# Tuning a nanobody against a Roadblock/LAMTOR2 domain

The target was a bacterial Roadblock/LAMTOR2 domain-containing protein: MNIQKLNGCLEGLRKDLGDGLLASSIVSTDDGQVLVATDRSNTAGATLLNEITASIREGLKTYPVELGQYYYIDVAGNMGILAIPFGDYQWAIVVNKKQVKLGLLLNVVLPNIINAFEDAVVS

The starting nanobody, numbered sequentially, was: QVQLQESGGGLVQAGGSLRLSCAASGQTSSTYSMGWFRQAPGKEREFVALILAYSGKTYYADSVQGRFTISRDNAETTVYLQMNSLKPEDTAVYYCAADRSPKRYDTDEYAYWGQGTQVTVSS

The two are predicted to dock like this:
């Protein structure tokens, strides 16, 4: 993976979402190490999301389906969490639901940022 | 677990074409990036092509760029390698490989491998 390209992913995301982006990080799924973040002081959230992703994958094994490209958590209040697992990494994105509509996030923003993320991981 | 089976190899004259297929079974190929490697006698296994799981972005070794095309079917259970303008130096056993966190050039980073299919290009 390429750290400069991972930072570019966060910069691109900020341009796409503006003030609607509350926080974002890209972490290792093996140990929860934060590789890049908008706020590096918040590492507990990264570990929690890695555990949630693992639990989803484990639960889905009993139904012959797999977790796809992402999942979204509608948090009570004004916050939403988009998780994008890829390889040994996960991109966590926290948005303000009042400023970032789900349709824009999933149909416009996500397709662009997932390409950059995959390229950064492969590099 | 993912199981991979290559097919489509054979003998072809220089300048000819072949299409290799890689059928994936087990826990779906939709979350795995998939690629092709090849190994000529007495040489190390080398990277040929990669298609990413989510974006579908493709990468090629310089030696095959413009001649080979990797693609994936609509169900994402079969990956193809279309090989055009074949040269004698393309003679090798071709292997399909899959991983959630692929590294383009490092064979040790792929979790699953097929058995290989022989391609022989005569002068």

Every structure and every shift in binding here was computed, not measured.

## CDR2 and CDR3 around the target's Val122

The first step changed the nanobody's leucine 52 to histidine and serine 101 to asparagine. Leu52 had rested against the target's Glu118 and Val122, and Ser101 against its Gly87. The resulting sequence was predicted to bind more loosely. It had no reliable pose, though histidine plausibly made a poorer partner for valine.

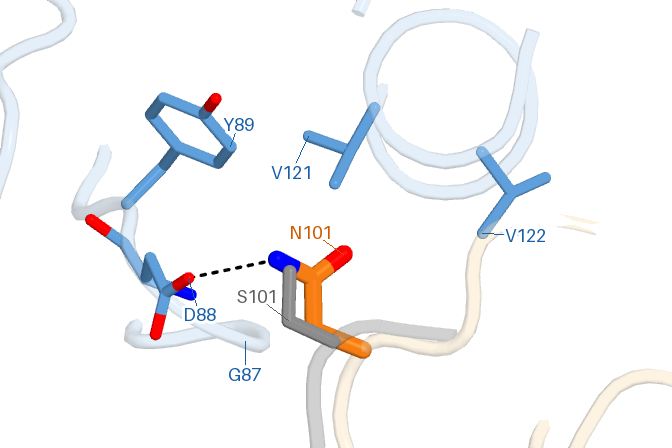
Serine 101 to asparagine near the target's Gly87 and Asp88, with the old side chain gray, the new one orange and target residues blue. These views use one predicted model apiece and draw its polar contacts as dashes; the text counts only contacts that most of the models share.

Next came tyrosine 54 to leucine, serine 101 to glycine and arginine 104 to aspartate. Tyr54 had lain against the target's Gln69, Phe86, Ile114 and Glu118, while Ser101 met Gly87 and Arg104 grazed Val122 and Ser123. The modelled bond was weaker than the incumbent's, the incumbent being the best design so far. The placement was uncertain, and no single change could be blamed.

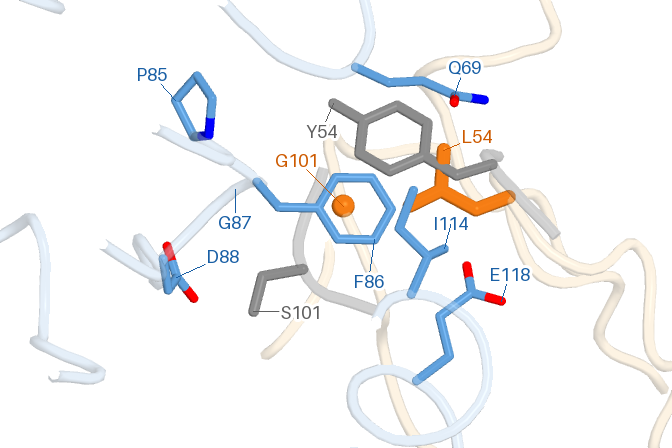
Tyrosine 54 to leucine and serine 101 to glycine near the target's Gln69, Phe86 and Gly87.

Threonine 31 to asparagine and leucine 52 to asparagine then accompanied arginine 104 to aspartate. Thr31 had only brushed the target's Glu66 and Leu67. Affinity was estimated to be lower than the incumbent's. Although the pose was unresolved, removing leucine's hydrophobic contact or adding an acid near this acidic surface could have hurt.

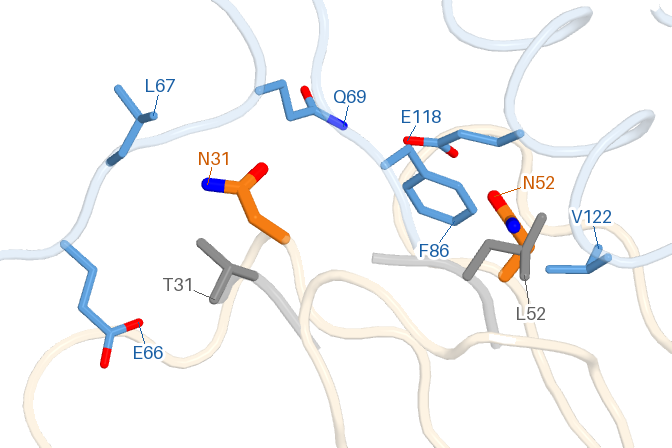
Leucine 52 and threonine 31, each changed to asparagine, near the target's Glu66, Glu118 and Val122.

Proline 102 to isoleucine altered a residue that scarcely reached the target's Val122. This sequence was predicted to bind about as tightly as the incumbent, which stayed. Isoleucine made equally little contact, probably explaining the indifference.

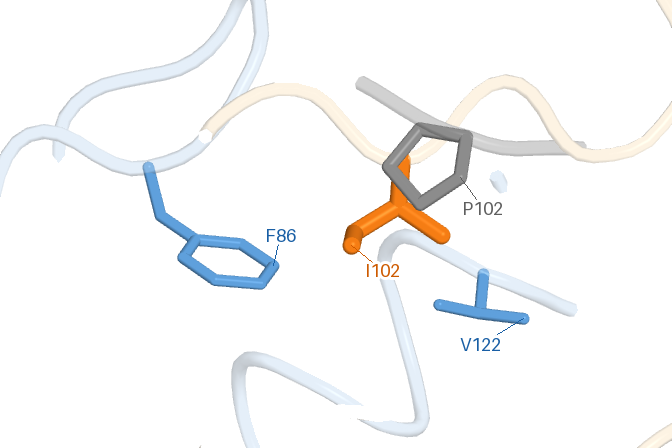
Proline 102 to isoleucine near the target's Phe86 and Val122.

Serine 33 to leucine, serine 101 to isoleucine and proline 102 to valine followed. Ser33 had no steady contact, while the other two sat by the target's Gly87 and Val122. The computed bond was far weaker. No trustworthy pose emerged, but bulky replacements for the serines may have crowded the loops.

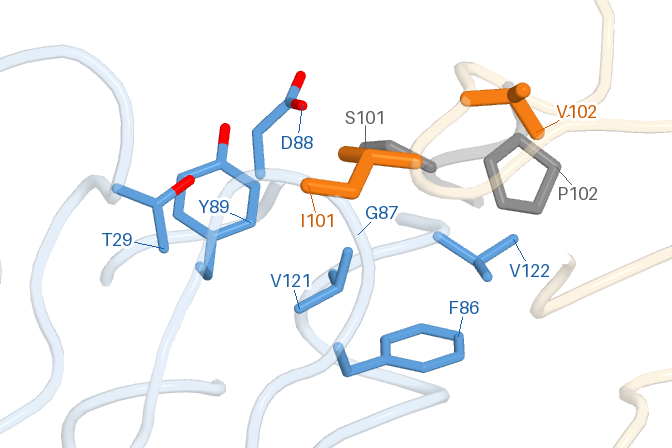
Serine 101 to isoleucine and proline 102 to valine, overlaid on the earlier pose near the target's Gly87 and Val122.

## CDR2 from the target's Gln69 to Asp119

Tyrosine 54 to isoleucine, made alone, replaced the ring lying against the target's Gln69, Phe86, Ile114 and Glu118. Estimated affinity rose, and this variant became the incumbent. Ile54 kept those contacts except Phe86, along with a backbone hydrogen bond to Glu118. The nanobody's Ser101 now reached Phe86, its Tyr105 formed a backbone hydrogen bond with Val122, and its Arg100 no longer sat near the target's like-charged Arg57. Shedding the ring may have let CDR3 settle more closely.

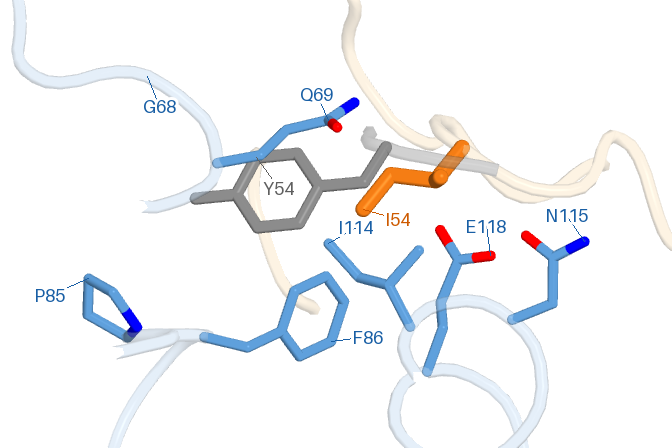
Tyrosine 54 to isoleucine near the target's Gln69, Phe86, Ile114 and Glu118.

Leucine 52 to methionine was paired with tyrosine 59 to phenylalanine. Both original residues had touched the target's Val122, and Tyr59 also hydrogen-bonded to Asp119. The sequence was predicted to bind far more loosely, with no dependable pose. Phenylalanine lacked the hydroxyl for that bond, a likely cost, though methionine could have contributed.

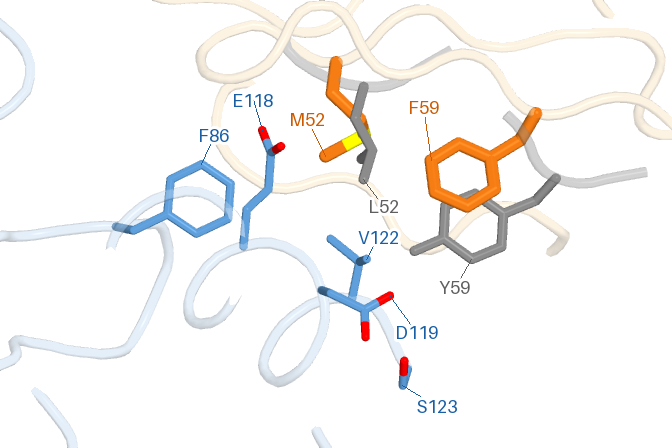
Leucine 52 to methionine and tyrosine 59 to phenylalanine near the target's Asp119 and Val122.

Isoleucine 54 to threonine and arginine 104 to tyrosine came next. Ile54 had met the target's Gln69, Ile114 and Glu118, while Arg104 skimmed Met1, Val122 and Ser123. The modelled bond was weaker than the incumbent's. The nanobody shifted, putting Thr54 against Gly68 and Gln69, and Tyr104 against Val122 with a backbone hydrogen bond. Its Arg100 lost a salt bridge to the target's Glu66, but other contacts formed, leaving the cause unclear.

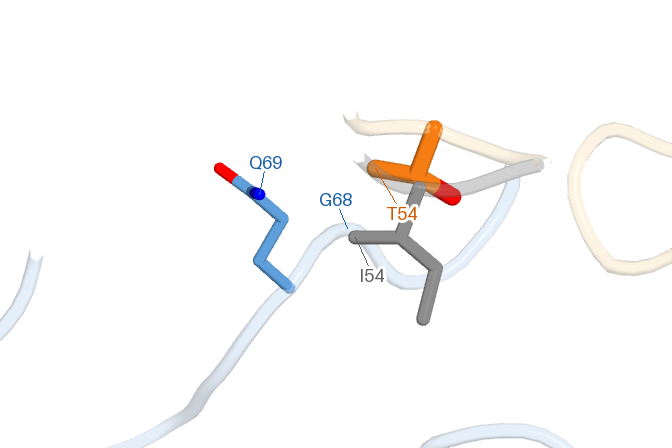
Isoleucine 54 to threonine near the target's Gly68 and Gln69, with the old binder overlaid on the new pose.

## CDR3, CDR1 and the target's Phe86 to Asp88

Serine 101 to proline came with lysine 103 to arginine. Ser101 had touched the target's Phe86 and hydrogen-bonded to the Gly87 backbone, while Lys103 lay against Asp88 in a salt bridge. Affinity was estimated to be far lower. Arg103 kept the bridge and Pro101 still met Phe86, but the hydrogen bond vanished. Proline, unable to donate one, was the likelier culprit.

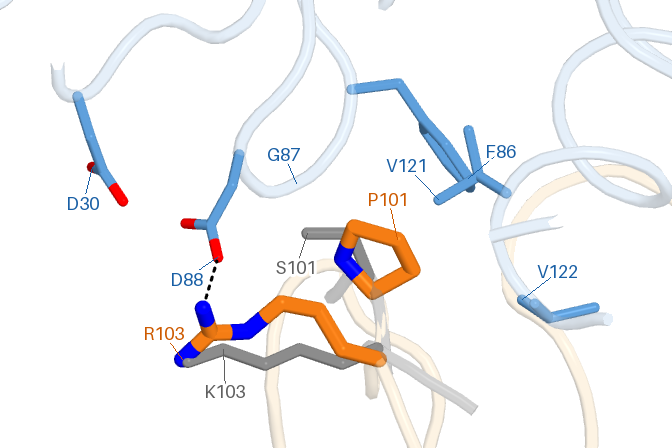
Lysine 103 to arginine and serine 101 to proline near the target's Phe86, Gly87 and Asp88.

Threonine 31 to arginine and isoleucine 54 to valine were then combined. Thr31 had no steady partner, and Ile54 still met the target's Gln69, Ile114 and Glu118. This sequence was predicted to bind more tightly and became the incumbent. The pose shifted, placing Val54 against Gly68 and Gln69, and Arg31 against the target's Arg57 despite their like charges. The nanobody's Ser30, Leu52 and Lys57 gained contacts with Glu66, Phe86 and Asn115, respectively. The Thr54 variant had gained these too, so the shift alone could not explain the improvement.

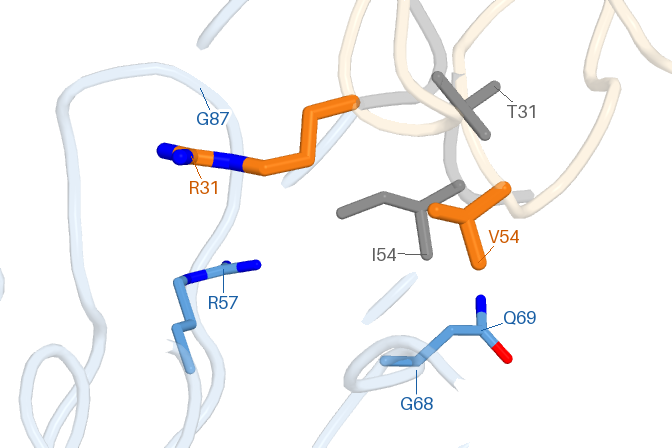
Isoleucine 54 to valine and threonine 31 to arginine near the target's Arg57, Gly68 and Gln69, with the old binder overlaid on the new pose.

Leucine 52 to lysine accompanied arginine 100 to leucine. Leu52 had nestled among the target's Phe86, Glu118 and Val122, whereas Arg100 just brushed Gly87 and Asp88. The computed bond was far weaker, and the pose indeterminate. Pushing a charge between two hydrophobic residues was plausibly costly.

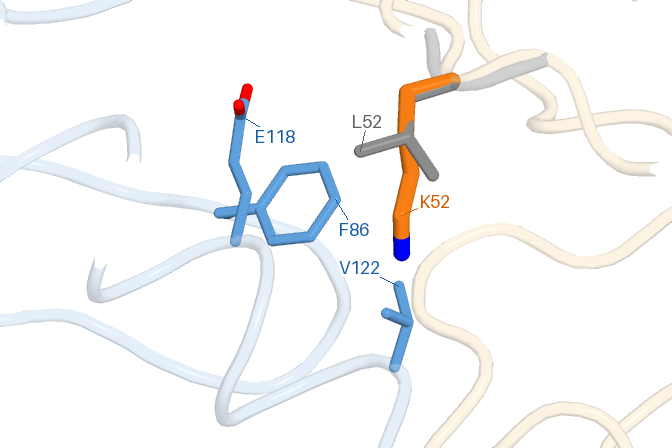
Leucine 52 to lysine, overlaid on the earlier pose near the target's Phe86, Glu118 and Val122.

Another step made three changes: serine 33 to lysine, serine 101 to asparagine and proline 102 to isoleucine. Ser33 had grazed the target's Phe86 and Pro102 its Val121 and Val122, while Ser101 lay against Gly87 and hydrogen-bonded to Asp88. Estimated affinity fell far below the incumbent's, with no clear pose. Ile102 had been neutral earlier, which cast suspicion on the serine replacements.

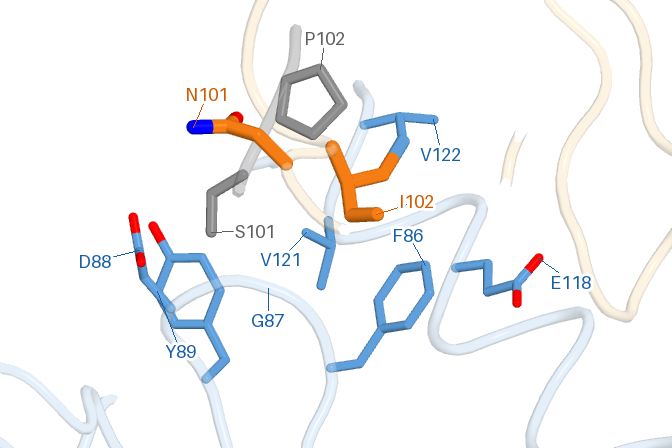
Serine 101 to asparagine and proline 102 to isoleucine near the target's Gly87, Asp88 and Val122.

Valine 54 to isoleucine was joined by arginine 100 to lysine and lysine 103 to threonine. Val54 had touched the target's Gly68 and Gln69, Arg100 had skimmed Gly87 and Asp88, and Lys103 both ends of the target chain. The sequence was predicted to bind more tightly and became the incumbent. Ile54 kept valine's partners, while Lys100 and Thr103 stayed peripheral, so the contacts did not explain the gain.

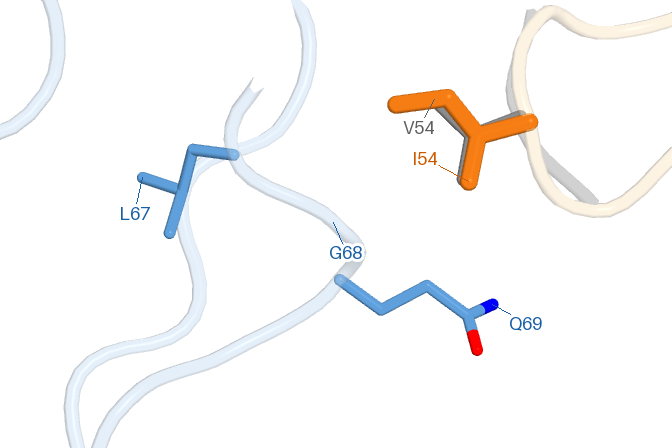
Valine 54 to isoleucine near the target's Leu67, Gly68 and Gln69.

## The target's Asn115, Asp88 and Arg57

Lysine 57 to arginine went in with serine 101 to arginine. The nanobody's Lys57 had hydrogen-bonded to the target's Asn115 and formed a salt bridge with Asp119, while Ser101 met Gly87 and the Asp88 backbone. The modelled bond was far weaker. The new arginine at 57 held Asn115 but lost Asp119, as did the nanobody's Tyr59. Arg101 traded serine's hydrogen bond for a salt bridge to Asp88, which apparently could not compensate.

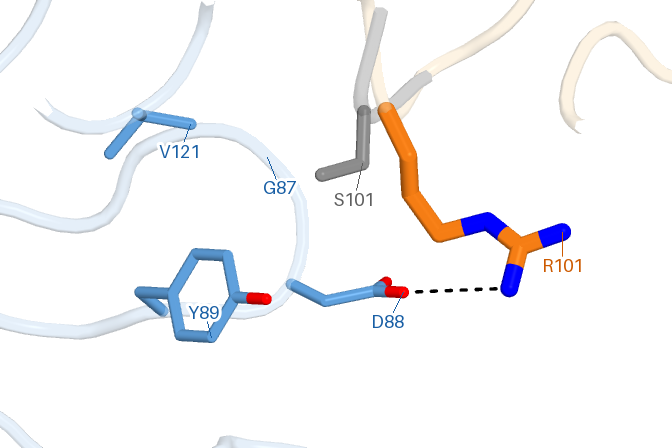
Serine 101 to arginine near the target's Gly87 and Asp88.

Arginine 31 to leucine and isoleucine 54 to tyrosine replaced residues resting on the target's Arg57 and on its Gly68 and Gln69, respectively. Affinity was estimated to be far lower. No convincing pose emerged, but the result fitted the earlier preference for isoleucine over tyrosine.

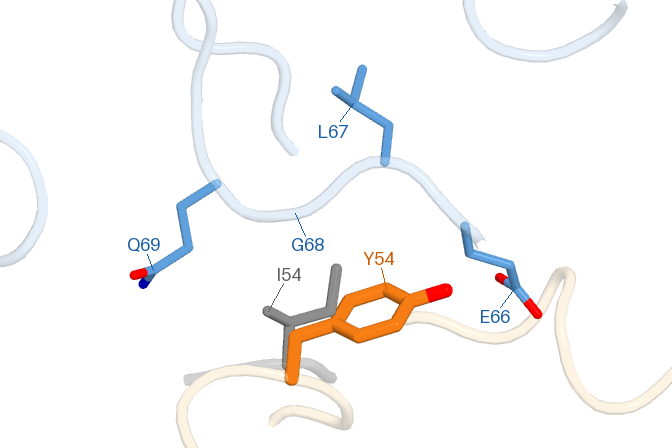
Isoleucine 54 to tyrosine, overlaid on the earlier pose near the target's Gly68 and Gln69.

## The whole interface

The best design carried Arg31, Ile54, Lys100 and Thr103. It was predicted to bind far more tightly than the start, with a confidently modelled interface: QVQLQESGGGLVQAGGSLRLSCAASGQTSSRYSMGWFRQAPGKEREFVALILAISGKTYYADSVQGRFTISRDNAETTVYLQMNSLKPEDTAVYYCAADKSPTRYDTDEYAYWGQGTQVTVSS

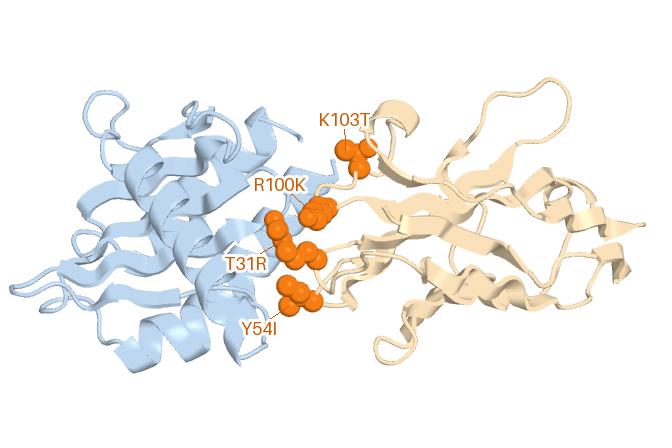
The final complex, with the target pale blue, the nanobody pale orange and side chains differing from the start as orange spheres.

The predictions favored a hydrophobic leucine at nanobody position 52, against the target's Phe86 and Val122, and a branched aliphatic residue at 54, beside Gly68 and Gln69. Isoleucine there was the only gain isolated by a single change. They also favored keeping the nanobody's Lys57 and Tyr59 bonded to the target's Asp119, and a small hydrogen-bonding serine at 101 beside Gly87 and Asp88. In CDR1, Ser29 and Ser30 bonded to the target's Glu66, while Arg31 was at least tolerated.

The modelled results argued against a ring at 54, polar residues at 52, bulk at 33 and replacing Ser101, although the last three were only ever tested alongside other changes.